User: Here is the target, a microbial-type PARG catalytic domain-containing protein from Liquorilactobacillus: MTNLTPTDYRNIAHHTMNLYQVEMNGLPQHSKLVKQLLVPNKNSSQNQTRIFVKNENLLTRLKKIPVGTKIGILSFASPIIIGGNFKAGINAQEQTICRNSYLYPELLQFRREYYYYNQQHENQGFYSRRMIVSQQVKFLRDETEMNYLRPARMIDVVSMAAPDVSLMKKKHYPISQRELRADLRWRITQILRQFAALGDQDLILGAFGCGSFENDAWMVAKIFQQQLTTTEFATAFKNIYFSITDLKQTAVFTAILSEHPRPLVDQK

And here is the starting nanobody: DVQLQASGGGSVQAGGSLRLSCVASQNIDSFKFVGWYRQVPGSQRERVALIVDDIKLYAGSVEGRFTISRDNAKNSIYLQMNNLKPEDSAVYYCRAFGRNDYWGQGTQVTVSS

Predicted complex (target, then binder):
């Protein structure tokens, strides 16, 4: 874990954007907005998908995955704030990605169709089920070690928001466990289908929506466990890493993902 | 094979306390996960408390009232239950799991109003 300050995070963010201007000026961008439910893929590997849960930063995990592996990372997107306001020095998962990669410029393309649209369609905290899919985003560094990645890594990123339970509580909207479970299952299925359609071998996921959006980690972990044991996803990927920085959420995901017939693969 | 023996259940009035014990037949230091579950007849078994590595996790309905602990020297798992309520009445099962999965036989807890 790094002991970086908000000022350190702001400086890292500015440096990344300066590098983008120099390196990527005039080069094409590779992102799209997905509005529709994806159809199931018939992708399968020869082997069952292996699942790992670790108390770690996603960038630390990214470094450990062999160069040449096709990697997908789930960004826990803000539905209404581009890059989760990472330039303000906030230290959460989306901001960590945006500080250390060229994701933010890809997100700017969807100011109207994703961020403004969601602002106009709050839907009692559900917003929309749209997602931004950004292919081959350049990841520059692991800020936890203050070192640049050598080589830089080219990563597929899916940006998806969870329901905002924190907003539902604040505004006294009715909160239905059944509706939350159904909505989260839909979003998680969509995320996994998108990574499968891209042909990603290794996924870096985490405690989706369990931070500032206050979704129940037990529920979210159970939905992932249920989906990853279906015929559709059980052999769809090589490795899935749940890289989680909160100790209690790591423990919850570890317990849930080991309860039923796919015990966790132990770390060496 | 590991065998788990649960004990310490009984009848108590609301507001009372009980301490459940679970003794393993072999060393349990290697079990990453130990915990207590409970079941009311006709319902699914529900998670009450877990230790995952060194992190203690509780169901919302018991947090602040129940405390899970383990004593590896005694091969034992404990559940201290304070301020008991009638809805805490159930058969309580201990569990040790990871690579293998072992359950205790259960101990009845009955809380009267």
């Amino acid at each position: 874990m790094t002991n970086l300050t908000p000022t350190d995070y702001r400086n890292i963010a500015h440096h990344t954007m300066n590098l983008y201007q120099v390196e990527m000026n005039g080069l094409p961008q590779h992102s799209k907005l997905v509005k529709q439910l994806l159809v199931p893929n018939k992708n399968s590997s020869q082997n069952q998908t292996r699942i790992f849960v670790k108390n770690e930063n996603l960038l630390t995990r990214l470094k450990k995955i062999p160069v040449g592996t096709k990697i997908g990372i789930l960004s826990f997107a803000s539905p209404i704030i581009i890059g989760g306001n990472f330039k303000a020095g906030i230290n959460a998962q989306e901001q960590t990605i945006c500080r250390n990669s060229y994701l933010y410029p890809e997100l700017l393309q969807f100011r109207r169709e994703y961020y403004y649209y969601n602002q106009q369609h709050e839907n009692q905290g559900f917003y929309s089920r749209r997602m931004i899919v950004s292919q081959q985003v350049k990841f520059l560094r692991d800020e936890t070690e203050m070192n640049y990645l050598r080589p830089a890594r080219m990563i597929d990123v899916v940006s998806m928001a969870a329901p905002d339970v924190s907003l539902m509580k604040k505004k006294h909207y009715p909160i239905s466990q059944r509706e939350l479970r159904a909505d989260l299952r839909w979003r998680i299925t969509q995320i996994l289908r998108q990574f499968a359609a891209l042909g990603d071998q290794d996924l870096i996921l985490g405690a989706f929506g369990c931070g500032s959006f206050e979704n129940d980690a037990w529920m979210v972990a159970k939905i992932f466990q249920q989906q990853l044991t279906t015929t559709e996803f059980a052999t769809a990927f090589k490795n899935i890493y749940f890289s989680i920085t909160d100790l209690k959420q790591t423990a919850v995901f570890t317990a849930i993902l080991s309860e039923h017939p796919r015990p966790l693969v132990d770390q060496k | 094979d590991v065998q788990l023996q649960a004990s310490g259940g009984g009848s108590v009035q609301a507001g009372g306390s009980l301490r459940l014990s679970c003794v393993a037949s072999q060393n349990i230091d290697s079990f990453k996960f130990v915990g207590w579950y409970r079941q009311v007849p006709g319902s699914q078994r529900e998670r009450v408390a877990l230790i995952v590595d060194d992190i203690k996790l509780y169901a919302g309905s018991v947090e602040g009232r129940f405390t899970i602990s383990r004593d590896n020297a005694k091969n034992s798992i404990y559940l201290q239950m304070n301020n008991l309520k009638p809805e805490d009445s159930a058969v309580y099962y201990c569990r040790a799991f990871g690579r293998n999965d072992y359950w205790g036989q259960g101990t009845q807890v009955t809380v009267s109003s």

Where do they meet?

Reply: At a mostly helical site. The binder's CDR2 residues L50, V52, I55 and L57 cover the target's W218, K248, A251, V252 and T254. CDR1's F33 meets T254 and S258, while framework R47 touches W218 and pairs with E259. Numbering is sequential along each chain, and residues above 200 are the target's. All structures and binding changes here are computed, with none confirmed by measurement.

User: Does I55→V + R95→K + N100→G loosen the binder's hold?

Reply: No, the predicted hold is firmer, and this design becomes the parent. In CDR3, R95 only grazes E259, whereas K95 forms a salt bridge with it. V55 keeps A251 but loses K248, F33 loses T254, and neither residue at 100 makes steady contact. The charge pair may help, but no mutation is isolated.

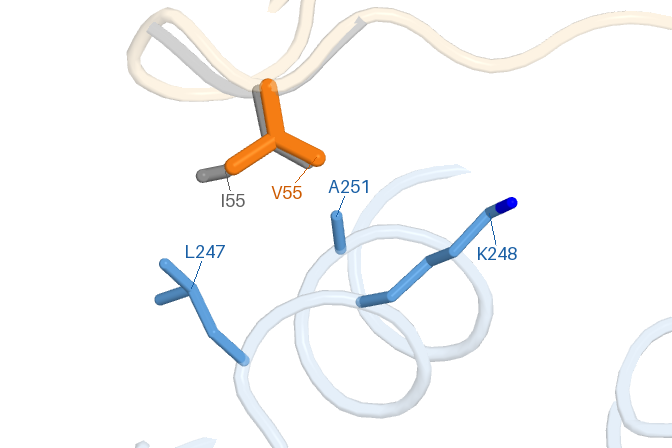
I55→V near L247, K248 and A251, with the old side chain gray, the new one orange and target residues blue. Each close-up shows one of several predicted models, with close polar atoms joined by dashes; the discussion ignores those that don't recur across predictions.

User: Is the L57→Y version a better binder than the parent?

Reply: No, it is predicted to be far poorer. Leucine nestles among W218, K248, A251 and V252, while the tyrosine design has no reliable pose. The ring probably fits this largely nonpolar patch badly.

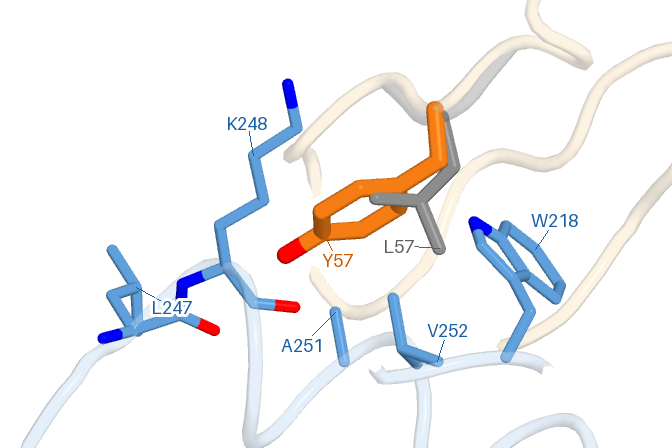
L57→Y overlaid on the parent's pose, near W218, K248, A251 and V252.

User: Does F33→L + L57→K + F97→Y make it stick better?

Reply: No, predicted binding is much worse. The parent has F33 against A255 and CDR3's F97 against S258, but this design cannot be placed with confidence. Burying a charge at 57 could be costly, though any of the three may contribute.

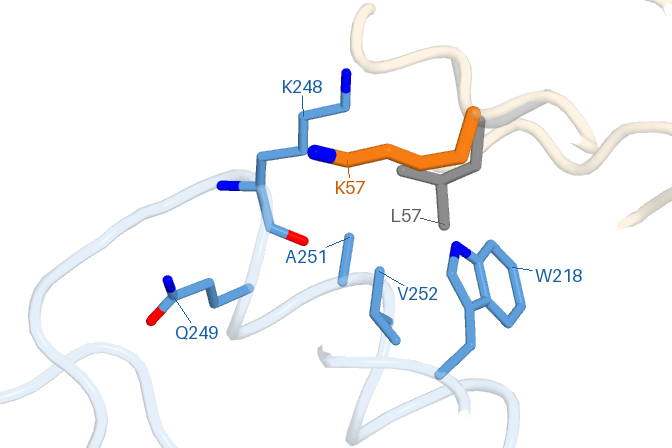
L57→K overlaid on the parent's pose, near W218, K248, A251 and V252.

User: So if I introduce L57→E + K95→Y + F97→Y, does binding go down?

Reply: Yes, it drops sharply in the prediction, and no dependable pose emerges. Tyrosine cannot keep K95's salt bridge to E259, and glutamate likely suits leucine's greasy surroundings poorly, but their effects cannot be separated.

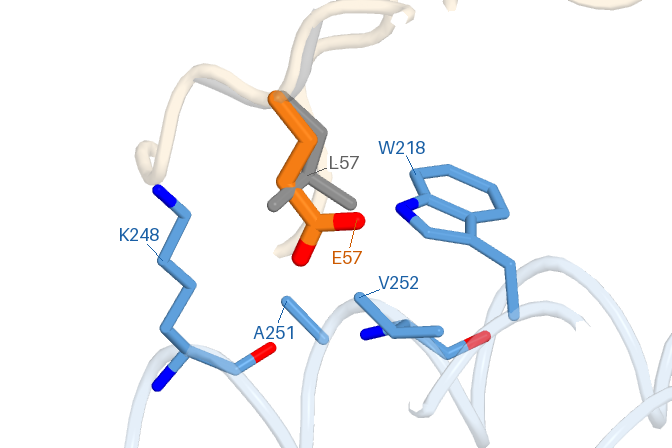
L57→E overlaid on the parent's pose, near W218, K248, A251 and V252.

User: Will the target be bound less tightly after V52→T?

Reply: Yes, far less tightly, by prediction. Valine rests on A251 and T254, while threonine leaves the pose uncertain. The two are similar in shape, so trading a methyl for a hydroxyl seems to be the problem.

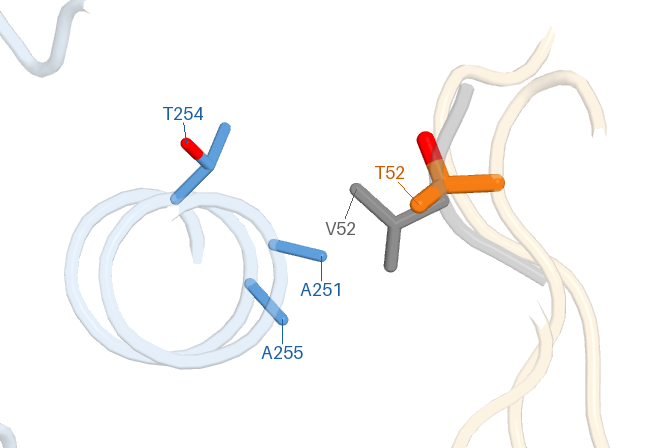
V52→T near A251, T254 and A255.

User: Does F97→V weaken the hold?

Reply: No, the computed hold is much firmer, making this the new parent. Valine keeps the S258 contact, and the binder gains K32 against S258, F33 against E259 and a backbone hydrogen bond between R99 and H260. Removing the ring may let the neighboring loops settle closer.

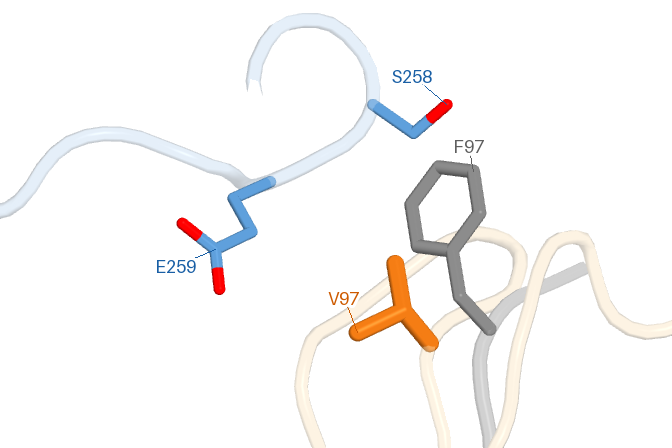
F97→V near S258 and E259.

User: Is the D29→S version better than the parent?

Reply: Yes, it is predicted to bind better and is carried forward. Neither residue at this CDR1 position touches the target steadily. Elsewhere, D101 gains contact with E259, F33 loses S258, and Y37 loses a hydrogen bond to E259. These shifts offer no clear explanation.

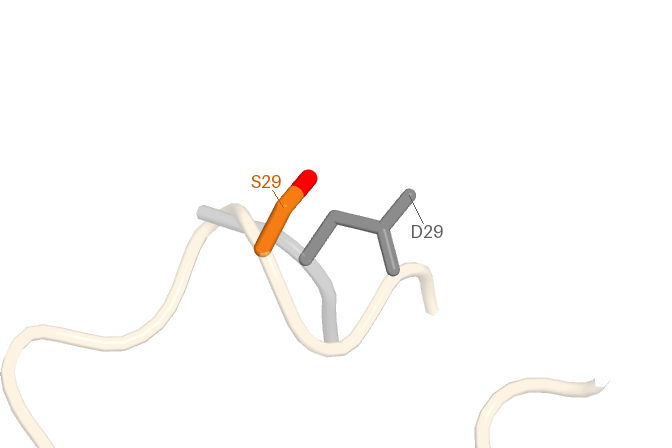
D29→S, with no target residue close enough to draw.

User: Does L50→I + L57→M + D101→T improve binding?

Reply: No, predicted binding is far worse, with no trustworthy pose. In the parent, both leucines touch W218, while CDR3's D101 lies against E259 and H260 and hydrogen-bonds to H260, including its backbone. Either altered packing or the missing carboxylate could be responsible.

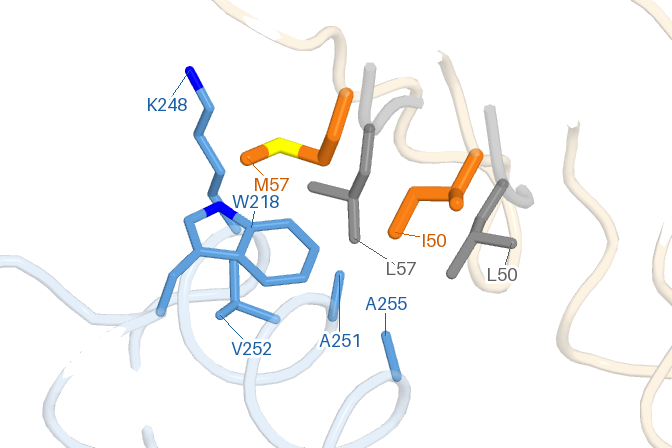
L57→M and L50→I near W218, K248, A251, V252 and A255.

User: If I introduce G100→N, does binding go down?

Reply: No, it is expected to hold about steady, and the parent keeps glycine. Glycine brushes H260, and asparagine brushes H260 and R262. Such faint contacts suggest that restoring the original residue matters little.

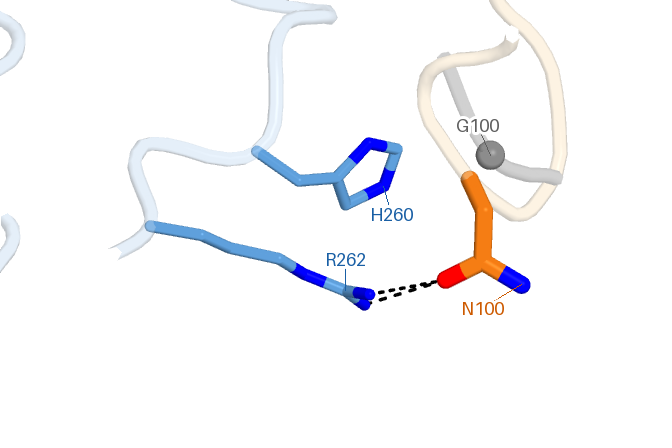
G100→N near H260 and R262.

User: Will the target be bound less tightly after D101→S?

Reply: Yes, much less tightly in the model. Serine only skims E259 and loses aspartate's hydrogen bonds to H260, and R99's backbone bond to H260 goes too. The carboxylate appears to anchor CDR3 to this target loop.

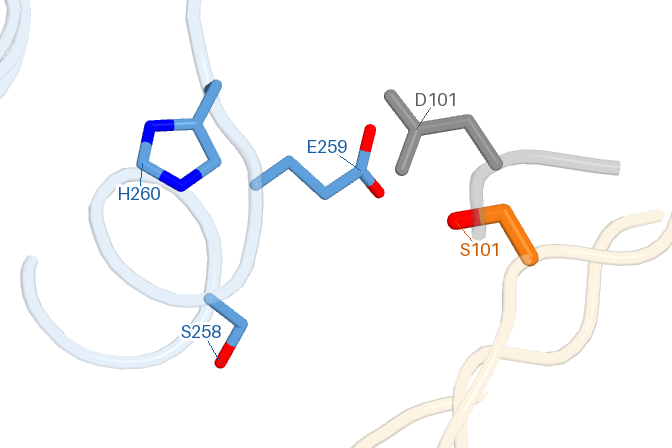
D101→S near S258, E259 and H260.

User: Does D53→N reduce the hold?

Reply: No, the predicted hold is firmer, and this becomes the parent. Both residues at this CDR2 position only graze T254, so contacts don't explain it. Shedding a negative charge might help.

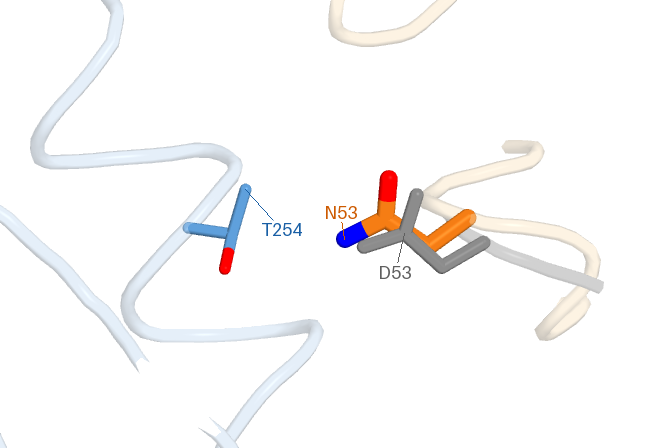
D53→N near T254.

User: Is the L57→R version a better binder?

Reply: No, it is predicted to be far poorer. The binder adopts a different pose, with arginine touching W218 and L264 and forming a salt bridge to D266. That apparently cannot replace leucine's packing against K248, A251 and V252.

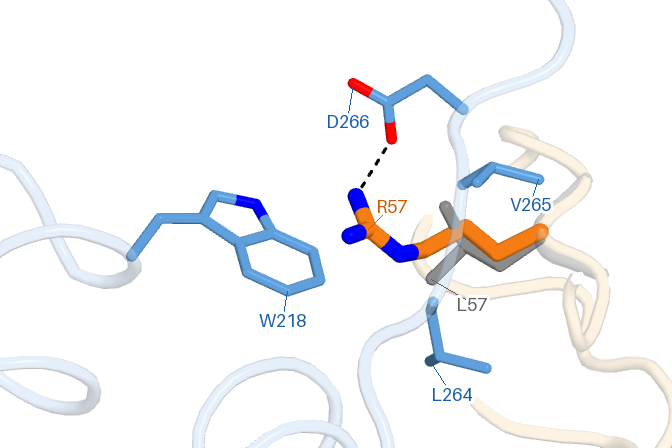
L57→R with the parent overlaid on the new pose, near W218, L264 and D266.

User: Does F33→W make it stick better?

Reply: No, computed binding stays roughly level, so F33 remains. Tryptophan keeps the A255 and E259 contacts and adds hydrogen bonds to S258 and the A255 backbone, but K32 loses S258. The gains and loss may cancel.

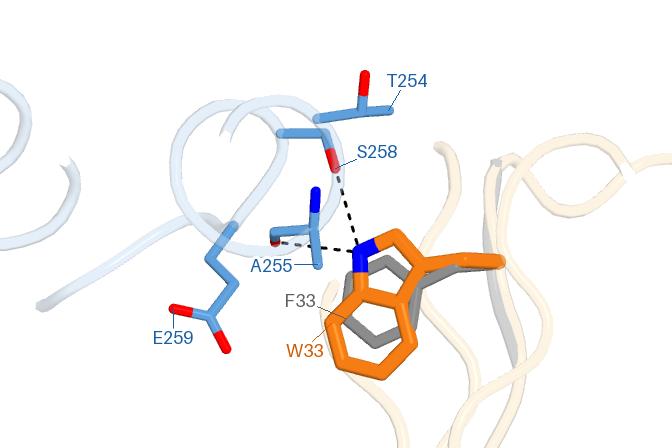
F33→W near A255, S258 and E259.

User: If I introduce L50→V + V52→F + L57→Y, does binding go down?

Reply: Yes, the predicted drop is large, and no convincing pose is found. Valine shortens a side chain that touches W218, and two rings may crowd the helix around A251. L57→Y alone is already very damaging in an earlier parent, so this says little about the other two.

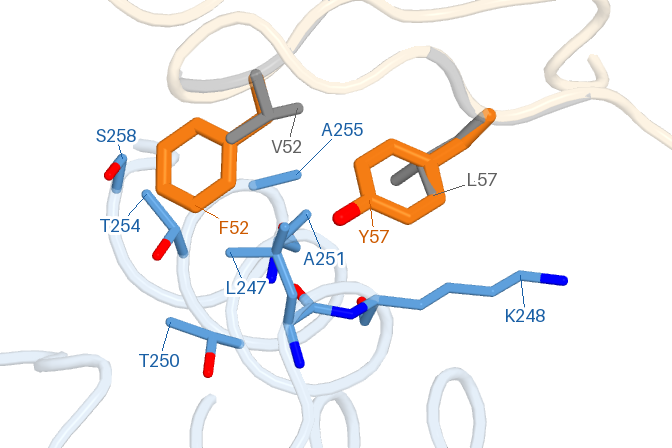
L57→Y and V52→F overlaid on the parent's pose, near L247, K248, A251 and T254.

User: Will the target be bound less tightly after L57→Q + G100→K + D101→E?

Reply: Yes, far less tightly by prediction, and the pose is unresolved. Glutamine makes a nonpolar contact polar, and glutamate may overshoot aspartate's hydrogen bonds to H260. Neither they nor the lysine can be singled out.

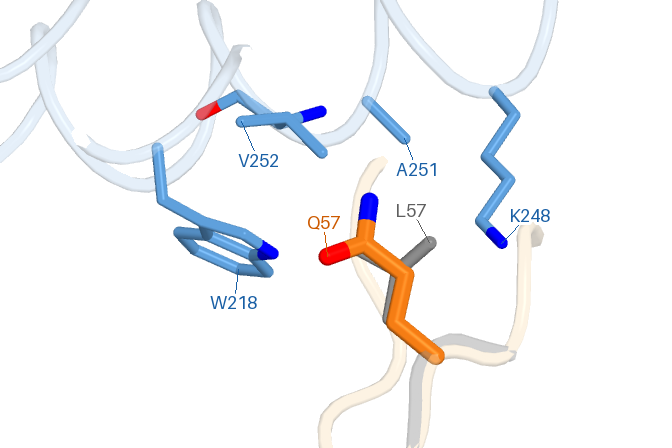
L57→Q overlaid on the parent's pose, near W218, K248, A251 and V252.

User: Which design is best overall?

Reply: The one carrying D29→S + D53→N + I55→V + R95→K + F97→V + N100→G. It is predicted to bind far better than the start, with a confidently modelled interface: DVQLQASGGGSVQAGGSLRLSCVASQNISSFKFVGWYRQVPGSQRERVALIVNDVKLYAGSVEGRFTISRDNAKNSIYLQMNNLKPEDSAVYYCKAVGRGDYWGQGTQVTVSS

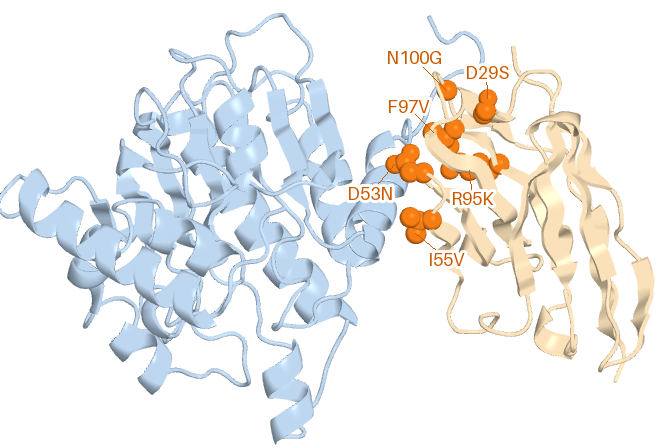
The final complex, with the target pale blue, the binder pale orange and side chains that differ from the start as orange spheres.

User: What does this target want from a binder?

Reply: The predictions favor nonpolar, nonaromatic side chains on the helical patch: L50 on W218, V52 on A251 and T254, V55 on L247 and A251, and L57 among W218, K248, A251 and V252. Every design replacing L57 fares far worse, although only tyrosine and arginine are tried alone.

Around S258, E259 and H260, they favor a compact valine at 97, aspartate at 101 for hydrogen bonding and, less certainly, lysine at 95 for a salt bridge. Position 33 accepts phenylalanine or tryptophan, 100 accepts glycine or asparagine, and neutral S29 and N53 beat aspartate. Avoid bulk or charge at 57, a hydroxyl at 52, phenylalanine at 97 and losing the carboxylate at 101.